Q: What surface of the target does this binder cover?

A: It covers a mostly helical patch on 4a-hydroxytetrahydrobiopterin dehydratase from an unclassified Streptomyces. The binder is a nanobody of 119 residues. All structures and binding effects here are computed, and only experiments could confirm them.

Q: The target sequence is: MPSEPLSQKEIEDRLRELPGWSFEDDRIHRTYRLGSHRAAGAFVAHVCVVQDELNHHSDLTLGYDTVRLAVNSHDAGGRVTEKDFALAERVQALAPAHGAH

The starting nanobody is: EVQLVESGGGVVQPGGSLRLSCAASGSIPSDNYMAWYRQAPGKQRELVALIDSEGDANSADSVKGRFTISRVNAKDTVYLQMNSLRPEDTALYYCYMFPFGGGGILVYWGQGTLVTVSS

Structure prediction before any mutation:
């Protein structure tokens, strides 16, 4: 079943529980900083595993020592849904052990 | 296929120490990440520590300074040294491996070893 788009207020409420995540241009997004290029690569690899498990994928950008995620739900007309927050929450839980800030 | 077998769990008093081991066998990729997850009753599974094939390691903030992950590649074994244990460290601890590079690549889980920290 496609997820229903969240309202602006619902998105703002959910973002209060996700420090570092923001909403812009109908996407939620965050940039993580890692201690090295290899650490950033490891974080991307692990995020890919999580995205495949959820069958929900973000735009991932690997910089030298950064990883940016930006995501919404294509099957909801390019709007933010609960699936986007489920992904963000899973990624946020990985960050400490990777040293991602 | 890779198989991961954990050992070393048990009951320990607060402030005590335990060392967990995870032996990997099978078709082990030469470049991989090994990790420990834990799951306490009623909580989501939490990534605790991660180490790459070159020995670069990091731990979650909640255990930093107390838990140290290490590995011996010649034995295909990863360890978790847990010091200054607290009741909130009580959980089922899982060994986990993913190859370098993500996207469609199989991950492997152990069966878990139980750590109980109680007086």

Numbering runs sequentially along each chain, without an antibody scheme. Where do the two meet?

A: The binder's Asp31 forms a salt bridge with target Arg38, and its Tyr37 and Tyr96 hydrogen-bond to target His46. Binder Tyr33, Phe98 and Val107 cover target Ala42, Ala45, His46 and Val49. Binder Leu47, Leu50 and Asn58 meet a second stretch, at target Leu94, Ala97 and His98. This design is our initial running best.

Q: What happens to binding with aspartate in place of the binder's Tyr33?

A: It likely goes down. In CDR1, the tyrosine rests against target Ala42, whereas the variant has no reliable predicted pose. A short, charged side chain is probably a poor partner for alanine's methyl group, so Tyr33 stays.

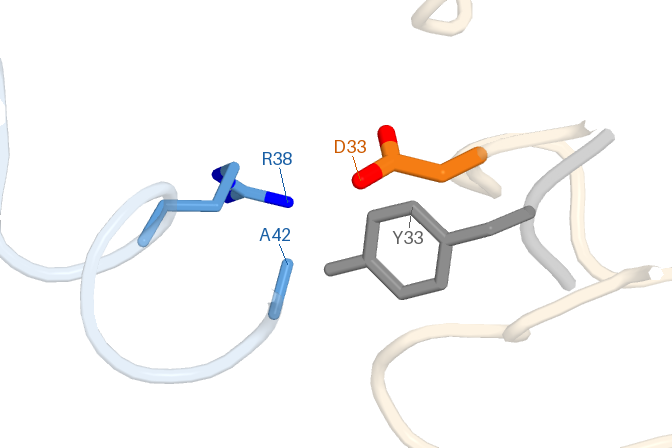
Aspartate in place of Tyr33 near target Arg38 and Ala42, with the old side chain gray, the new one orange and target residues blue. Each close-up shows one of several predicted models, with close polar atoms joined by dashes; the text counts only contacts that most of the models share.

Q: Where does glutamate in place of Gly104 stand relative to the running best?

A: It is predicted to be level. Neither residue at this CDR3 position keeps a contact with the target. Binder Ser53 gains a hydrogen bond to target Arg38, without evident benefit, and the replacement is not kept.

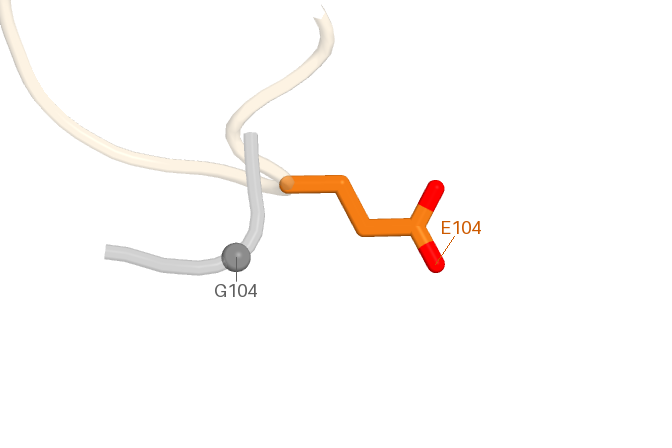
Glutamate in place of Gly104, with the old binder laid onto the new pose and no target residue close enough to draw.

Q: How does methionine in place of Gly102 fare?

A: About equally, by prediction. This CDR3 position has no lasting contact before or after, so the added nonpolar side chain apparently finds nothing to cover. Gly102 stays.

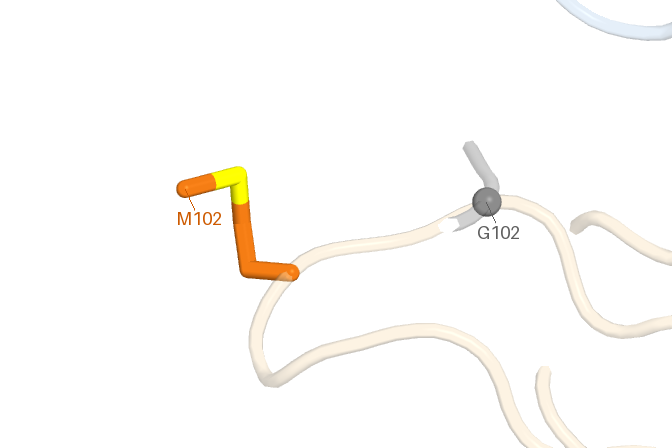
Methionine in place of Gly102, with the old binder laid onto the new pose and no target residue within drawing range.

Q: What does leucine in place of Tyr96 mean for target engagement?

A: Probably no change. The CDR3 tyrosine lies against target His46 and hydrogen-bonds to it, while leucine only grazes target Val49. Binder Asn58 gains a hydrogen bond to the backbone of target Ala97, and binder Leu47 loses contact with that alanine. The gains and losses may offset each other. Tyr96 stays.

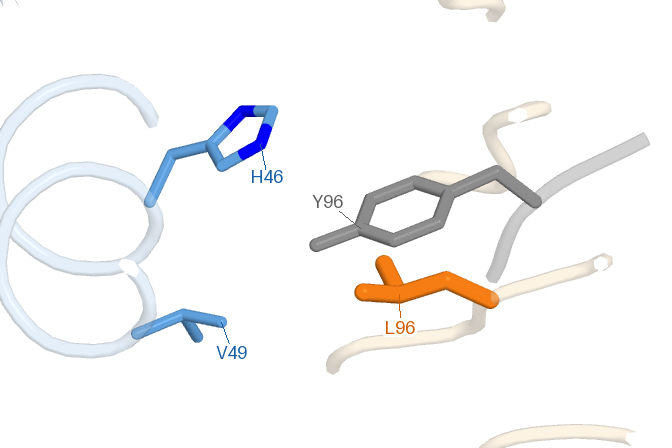
Leucine in place of Tyr96, with target His46 and Val49.

Q: What happens to binding with methionine in place of Leu50?

A: It likely drops. Leu50, in CDR2, sits against target His98, and the variant cannot be placed with confidence. Both side chains are nonpolar, so leucine's compact, branched shape may matter. The running best is unchanged.

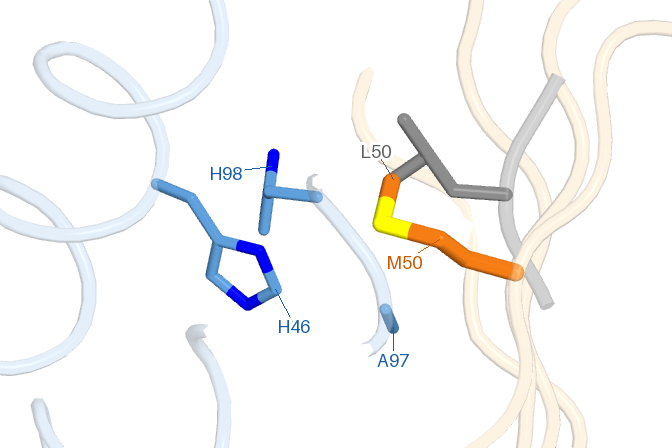
Methionine in place of Leu50, with target His46, Ala97 and His98.

Q: Where does tyrosine in place of Glu54 stand?

A: Ahead of the running best in predicted binding. Despite its negative charge, this CDR2 glutamate makes no steady contact, whereas tyrosine lies against target Arg38. An aromatic ring can cover arginine's flat charged group or its hydrocarbon stem, which plausibly explains the gain. Tyr54 is carried forward.

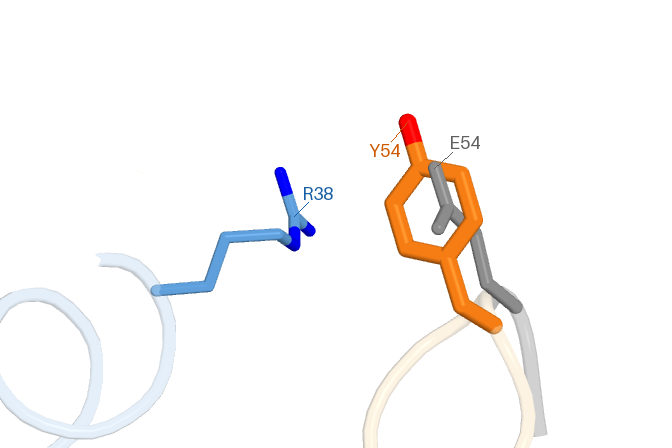
Tyrosine in place of Glu54, with target Arg38.

Q: How does lysine in place of Tyr33, together with threonine in place of Asp52, fare?

A: Far worse, by prediction. Tyr33 covers target Ala42 and Asp52, in CDR2, brushes target Arg38, but the variant has no dependable pose. Adding a positive charge and removing a negative one near an arginine could be unfavorable, though this trial cannot apportion the loss. Neither is kept.

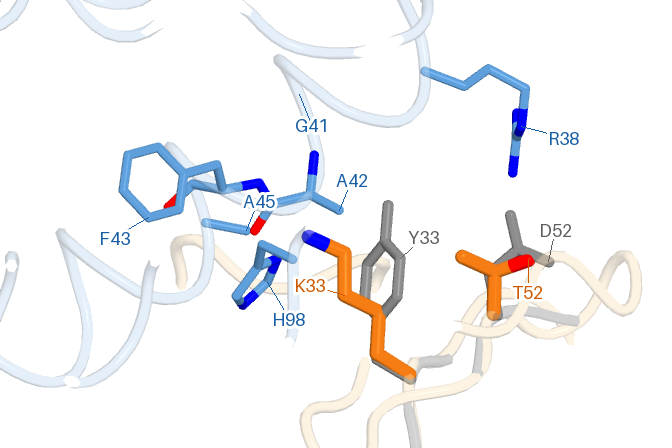
Lysine in place of Tyr33 and threonine in place of Asp52, laid onto the earlier pose near target residues including Arg38 and Ala42.

Q: What follows for engagement from lysine in place of Leu50 and leucine in place of Val107?

A: Probably much weaker engagement. Leu50 meets target His98, and Val107, in CDR3, meets target Val49. With both replaced, no convincing pose emerges. Burying lysine's charge may be costly, but the larger leucine could also fit poorly. Both are dropped.

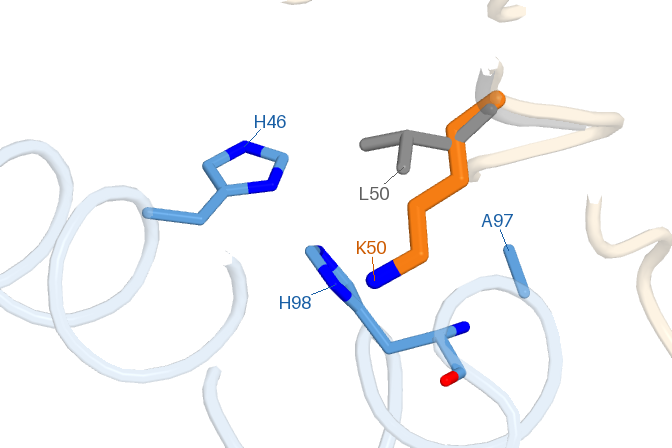
Lysine in place of Leu50, laid onto the earlier pose beside target His46, Ala97 and His98.

Q: What happens to binding with leucine in place of both Tyr33 and Phe98?

A: It likely goes up. Leu33 preserves the contact with target Ala42, while Leu98, in CDR3, keeps target Ala45 and His46 and adds Val49. Elsewhere, binder Leu50, Asp61 and Phe100 gain contacts with target Ala97, Pro96 and Ala42, respectively. Smaller nonpolar side chains may let the helix settle more snugly, although neither replacement can be credited alone. Both join the running best.

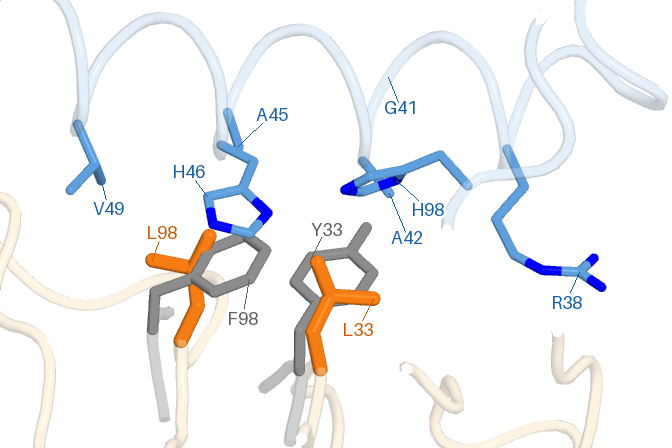
Leucine in place of Tyr33 and Phe98, with target residues including Ala42, Ala45, His46 and Val49.

Q: Where does asparagine in place of Asp52, with arginine in place of Ser59, stand?

A: Far behind the running best, as modelled. Both positions are in CDR2. Asp52 by now forms a salt bridge with target Arg38, which neutral asparagine hardly reaches. Arg59, like the serine, only skims target Pro96 and Ala97. Binder Leu33 and Asp61 lose target Ala42 and Pro96, though binder Tyr37 gains packing against target His46. The lost charge pair is a plausible cause, but it is not isolated. Neither replacement is kept.

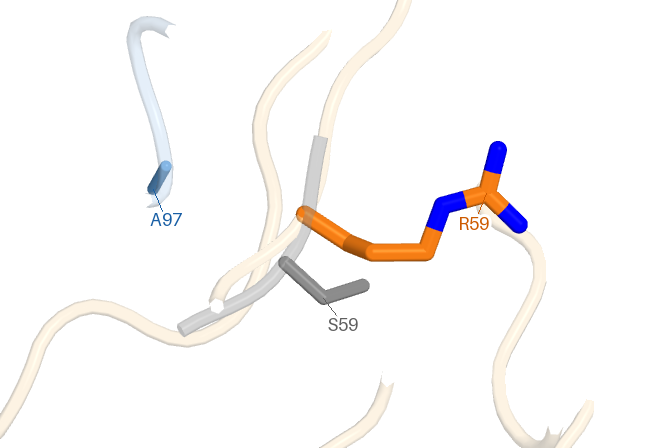
Arginine in place of Ser59, with target Ala97.

Q: How does isoleucine in place of Asn58 fare?

A: It is predicted to fare much worse. This CDR2 asparagine rests on target Ala97, and with isoleucine the binder's placement becomes uncertain. The site may need asparagine's polar amide, or may lack room for a branch near the backbone. Asn58 stays.

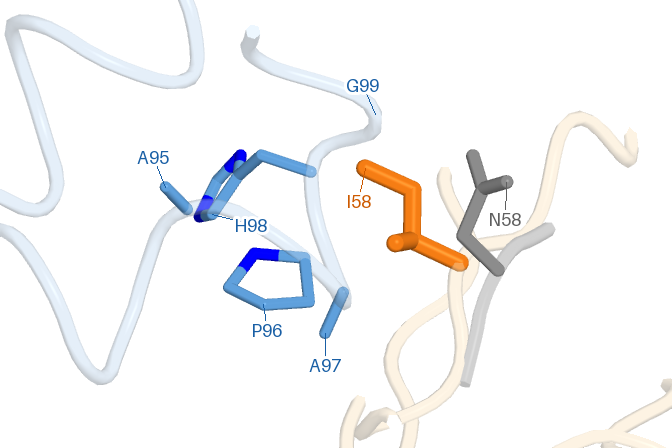
Isoleucine in place of Asn58, laid onto the earlier pose beside target Ala95 through Gly99.

Q: What would phenylalanine in place of Ser59 and asparagine in place of Leu98 do to engagement?

A: Probably weaken it greatly. Ser59 lightly touches target Pro96 and Ala97, while Leu98 covers target Ala45, His46 and Val49. The variant has no trustworthy pose. A polar amide may suit that largely nonpolar helix face badly, though the bulky phenylalanine could contribute. Both are dropped.

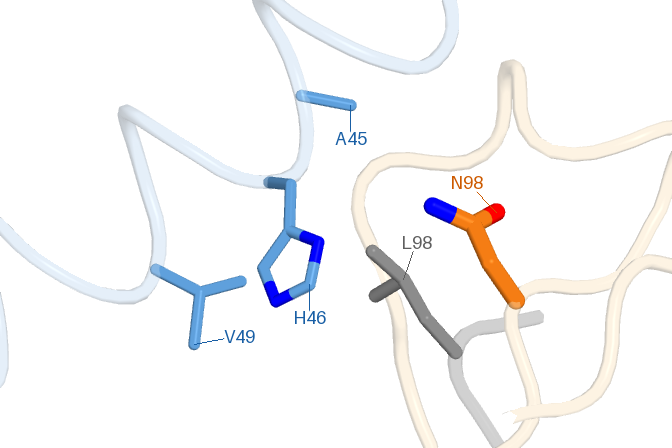
Asparagine in place of Leu98, with target Ala45, His46 and Val49.

Q: What happens to binding with histidine in place of Tyr96?

A: It likely falls sharply. Tyrosine offers target His46 both packing and a hydrogen bond, and the histidine variant cannot be placed reliably. Since leucine is tolerated in the starting design, the loss may reflect reduced nonpolar bulk more than the missing bond. Tyr96 stays.

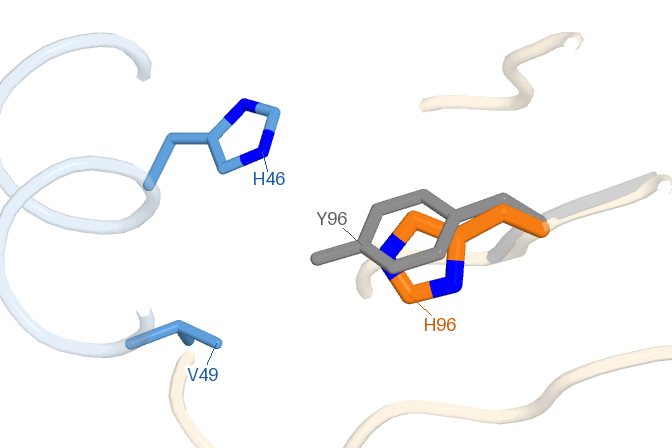
Histidine in place of Tyr96, with target His46 and Val49.

Q: Where does serine in place of Tyr96 stand?

A: Far behind the running best in the predictions. Tyrosine's contacts with target His46 give way to an unresolved pose. Serine has a hydroxyl but little reach or nonpolar surface, again suggesting that this position needs bulk. It is not kept.

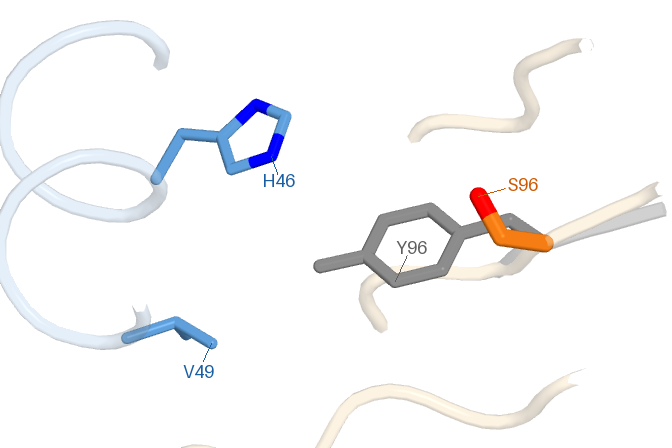
Serine in place of Tyr96, with target His46 and Val49.

Q: How does glutamate in place of Tyr54, restoring the starting residue, fare?

A: Much worse, as computed. Glutamate here still lies against target Arg38, as tyrosine does, but binder Asp56 loses its salt bridge to that arginine. Another acid beside binder Asp52 and Asp56 may crowd too much negative charge into the loop. Tyr54 stays.

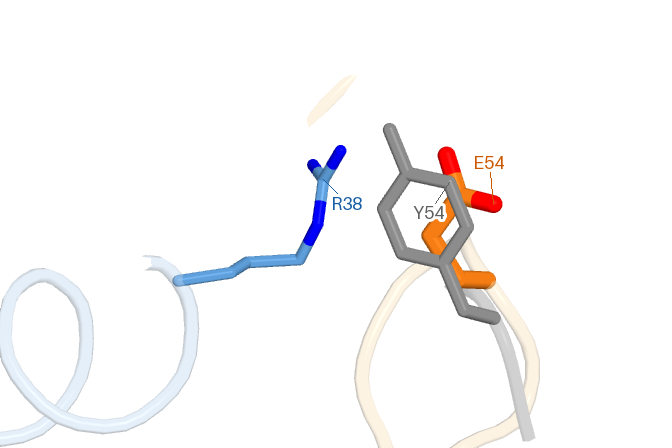
Glutamate in place of Tyr54, with target Arg38.

Q: What does aspartate in place of Tyr54 mean for engagement?

A: Probably far weaker engagement. The ring that covers target Arg38 is gone, and no clear pose remains. With both acids falling behind tyrosine, this position seems to favor broad packing over an opposite charge. The running best holds.

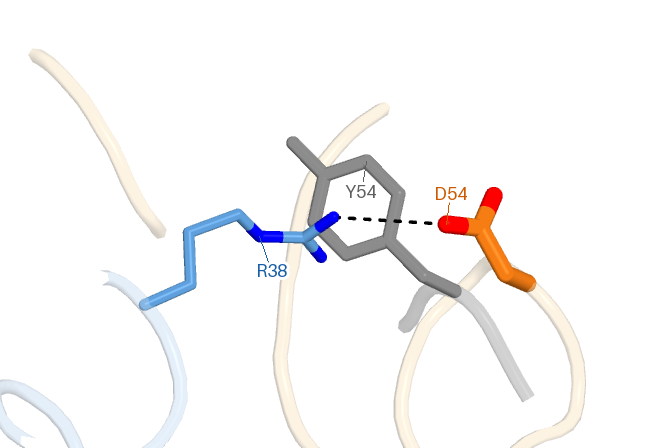
Aspartate in place of Tyr54, with target Arg38.

Q: What happens to binding with alanine in place of Pro99?

A: It likely rises. Neither residue at this CDR3 position holds a target contact, so direct contacts do not explain it. Binder Asn58 gains target His98 and Gly99, and binder Ile105 gains target Ala45, while binder Phe100 loses target Ala42. Removing proline's backbone constraint may let the loop and the binder settle differently. Ala99 is carried forward.

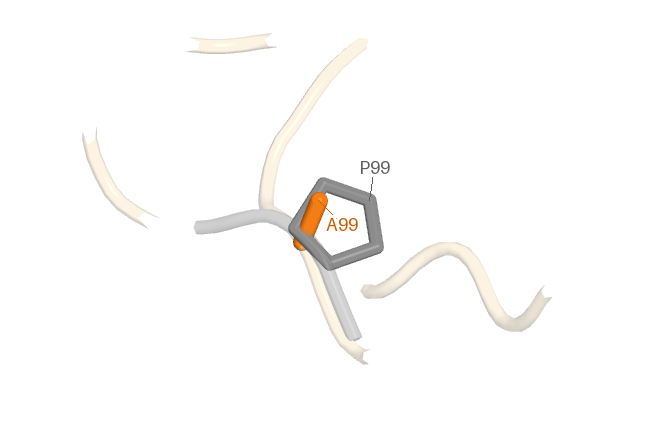
Alanine in place of Pro99, with no target residue near enough to draw.

Q: Where does tyrosine in place of Ser59, with valine in place of Tyr96, stand?

A: It is predicted to be far behind the running best. Ser59 grazes target Pro96 and Ala97, and Tyr96 holds target His46, but the variant's placement is unreliable. Valine may be too short, or the new tyrosine too bulky, and this trial cannot separate the two. Neither is kept.

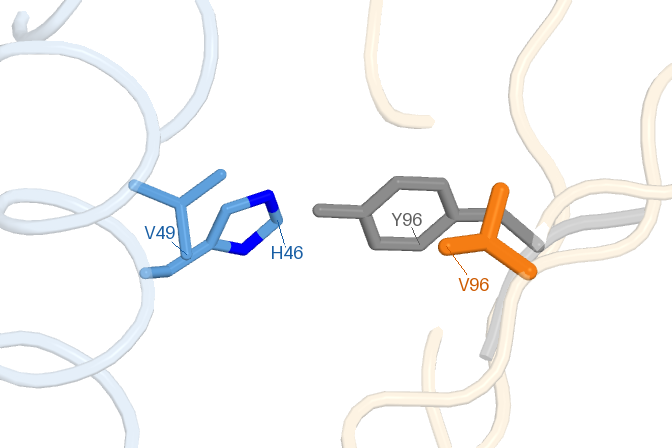
Valine in place of Tyr96, with target His46 and Val49.

Q: Which design is best overall?

A: The one with leucine in place of Tyr33 and Phe98, tyrosine in place of Glu54, and alanine in place of Pro99. It is predicted to bind far better than the start, and its interface is modelled with confidence.

Its sequence is: EVQLVESGGGVVQPGGSLRLSCAASGSIPSDNLMAWYRQAPGKQRELVALIDSYGDANSADSVKGRFTISRVNAKDTVYLQMNSLRPEDTALYYCYMLAFGGGGILVYWGQGTLVTVSS

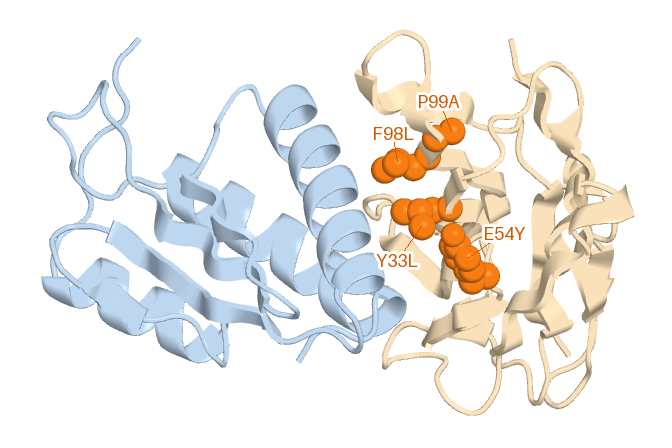
The whole final complex, with the target pale blue, the binder pale orange and side chains that differ from the start as orange spheres.

Q: What does this target want from a binder?

A: Around target Arg38, the predictions favor two acids and an aromatic ring: binder Asp52 and Asp56 form salt bridges, while Tyr54 supplies packing.

Along target Ala42, Ala45, His46 and Val49, they favor a nonpolar surface made of binder Leu33, Leu98, Phe100, Ile105 and Val107, with the two leucines supported only as a pair. Binder Tyr37 and Tyr96 add hydrogen bonds to target His46, and alanine at binder position 99 seems to help indirectly.

Across target Leu94 and Pro96 through Gly99, the contacts come from binder Leu47, Leu50, Asn58 and Asp61. Nonpolar character alone seems insufficient there, since methionine at binder position 50 and isoleucine at 58 both lose ground.

The predictions also argue against charge at binder position 33, acids at 54, and histidine or serine at 96. Removing the acid at 52, putting lysine at 50, making 98 polar and enlarging Ser59 all look risky, though each appears only alongside another replacement.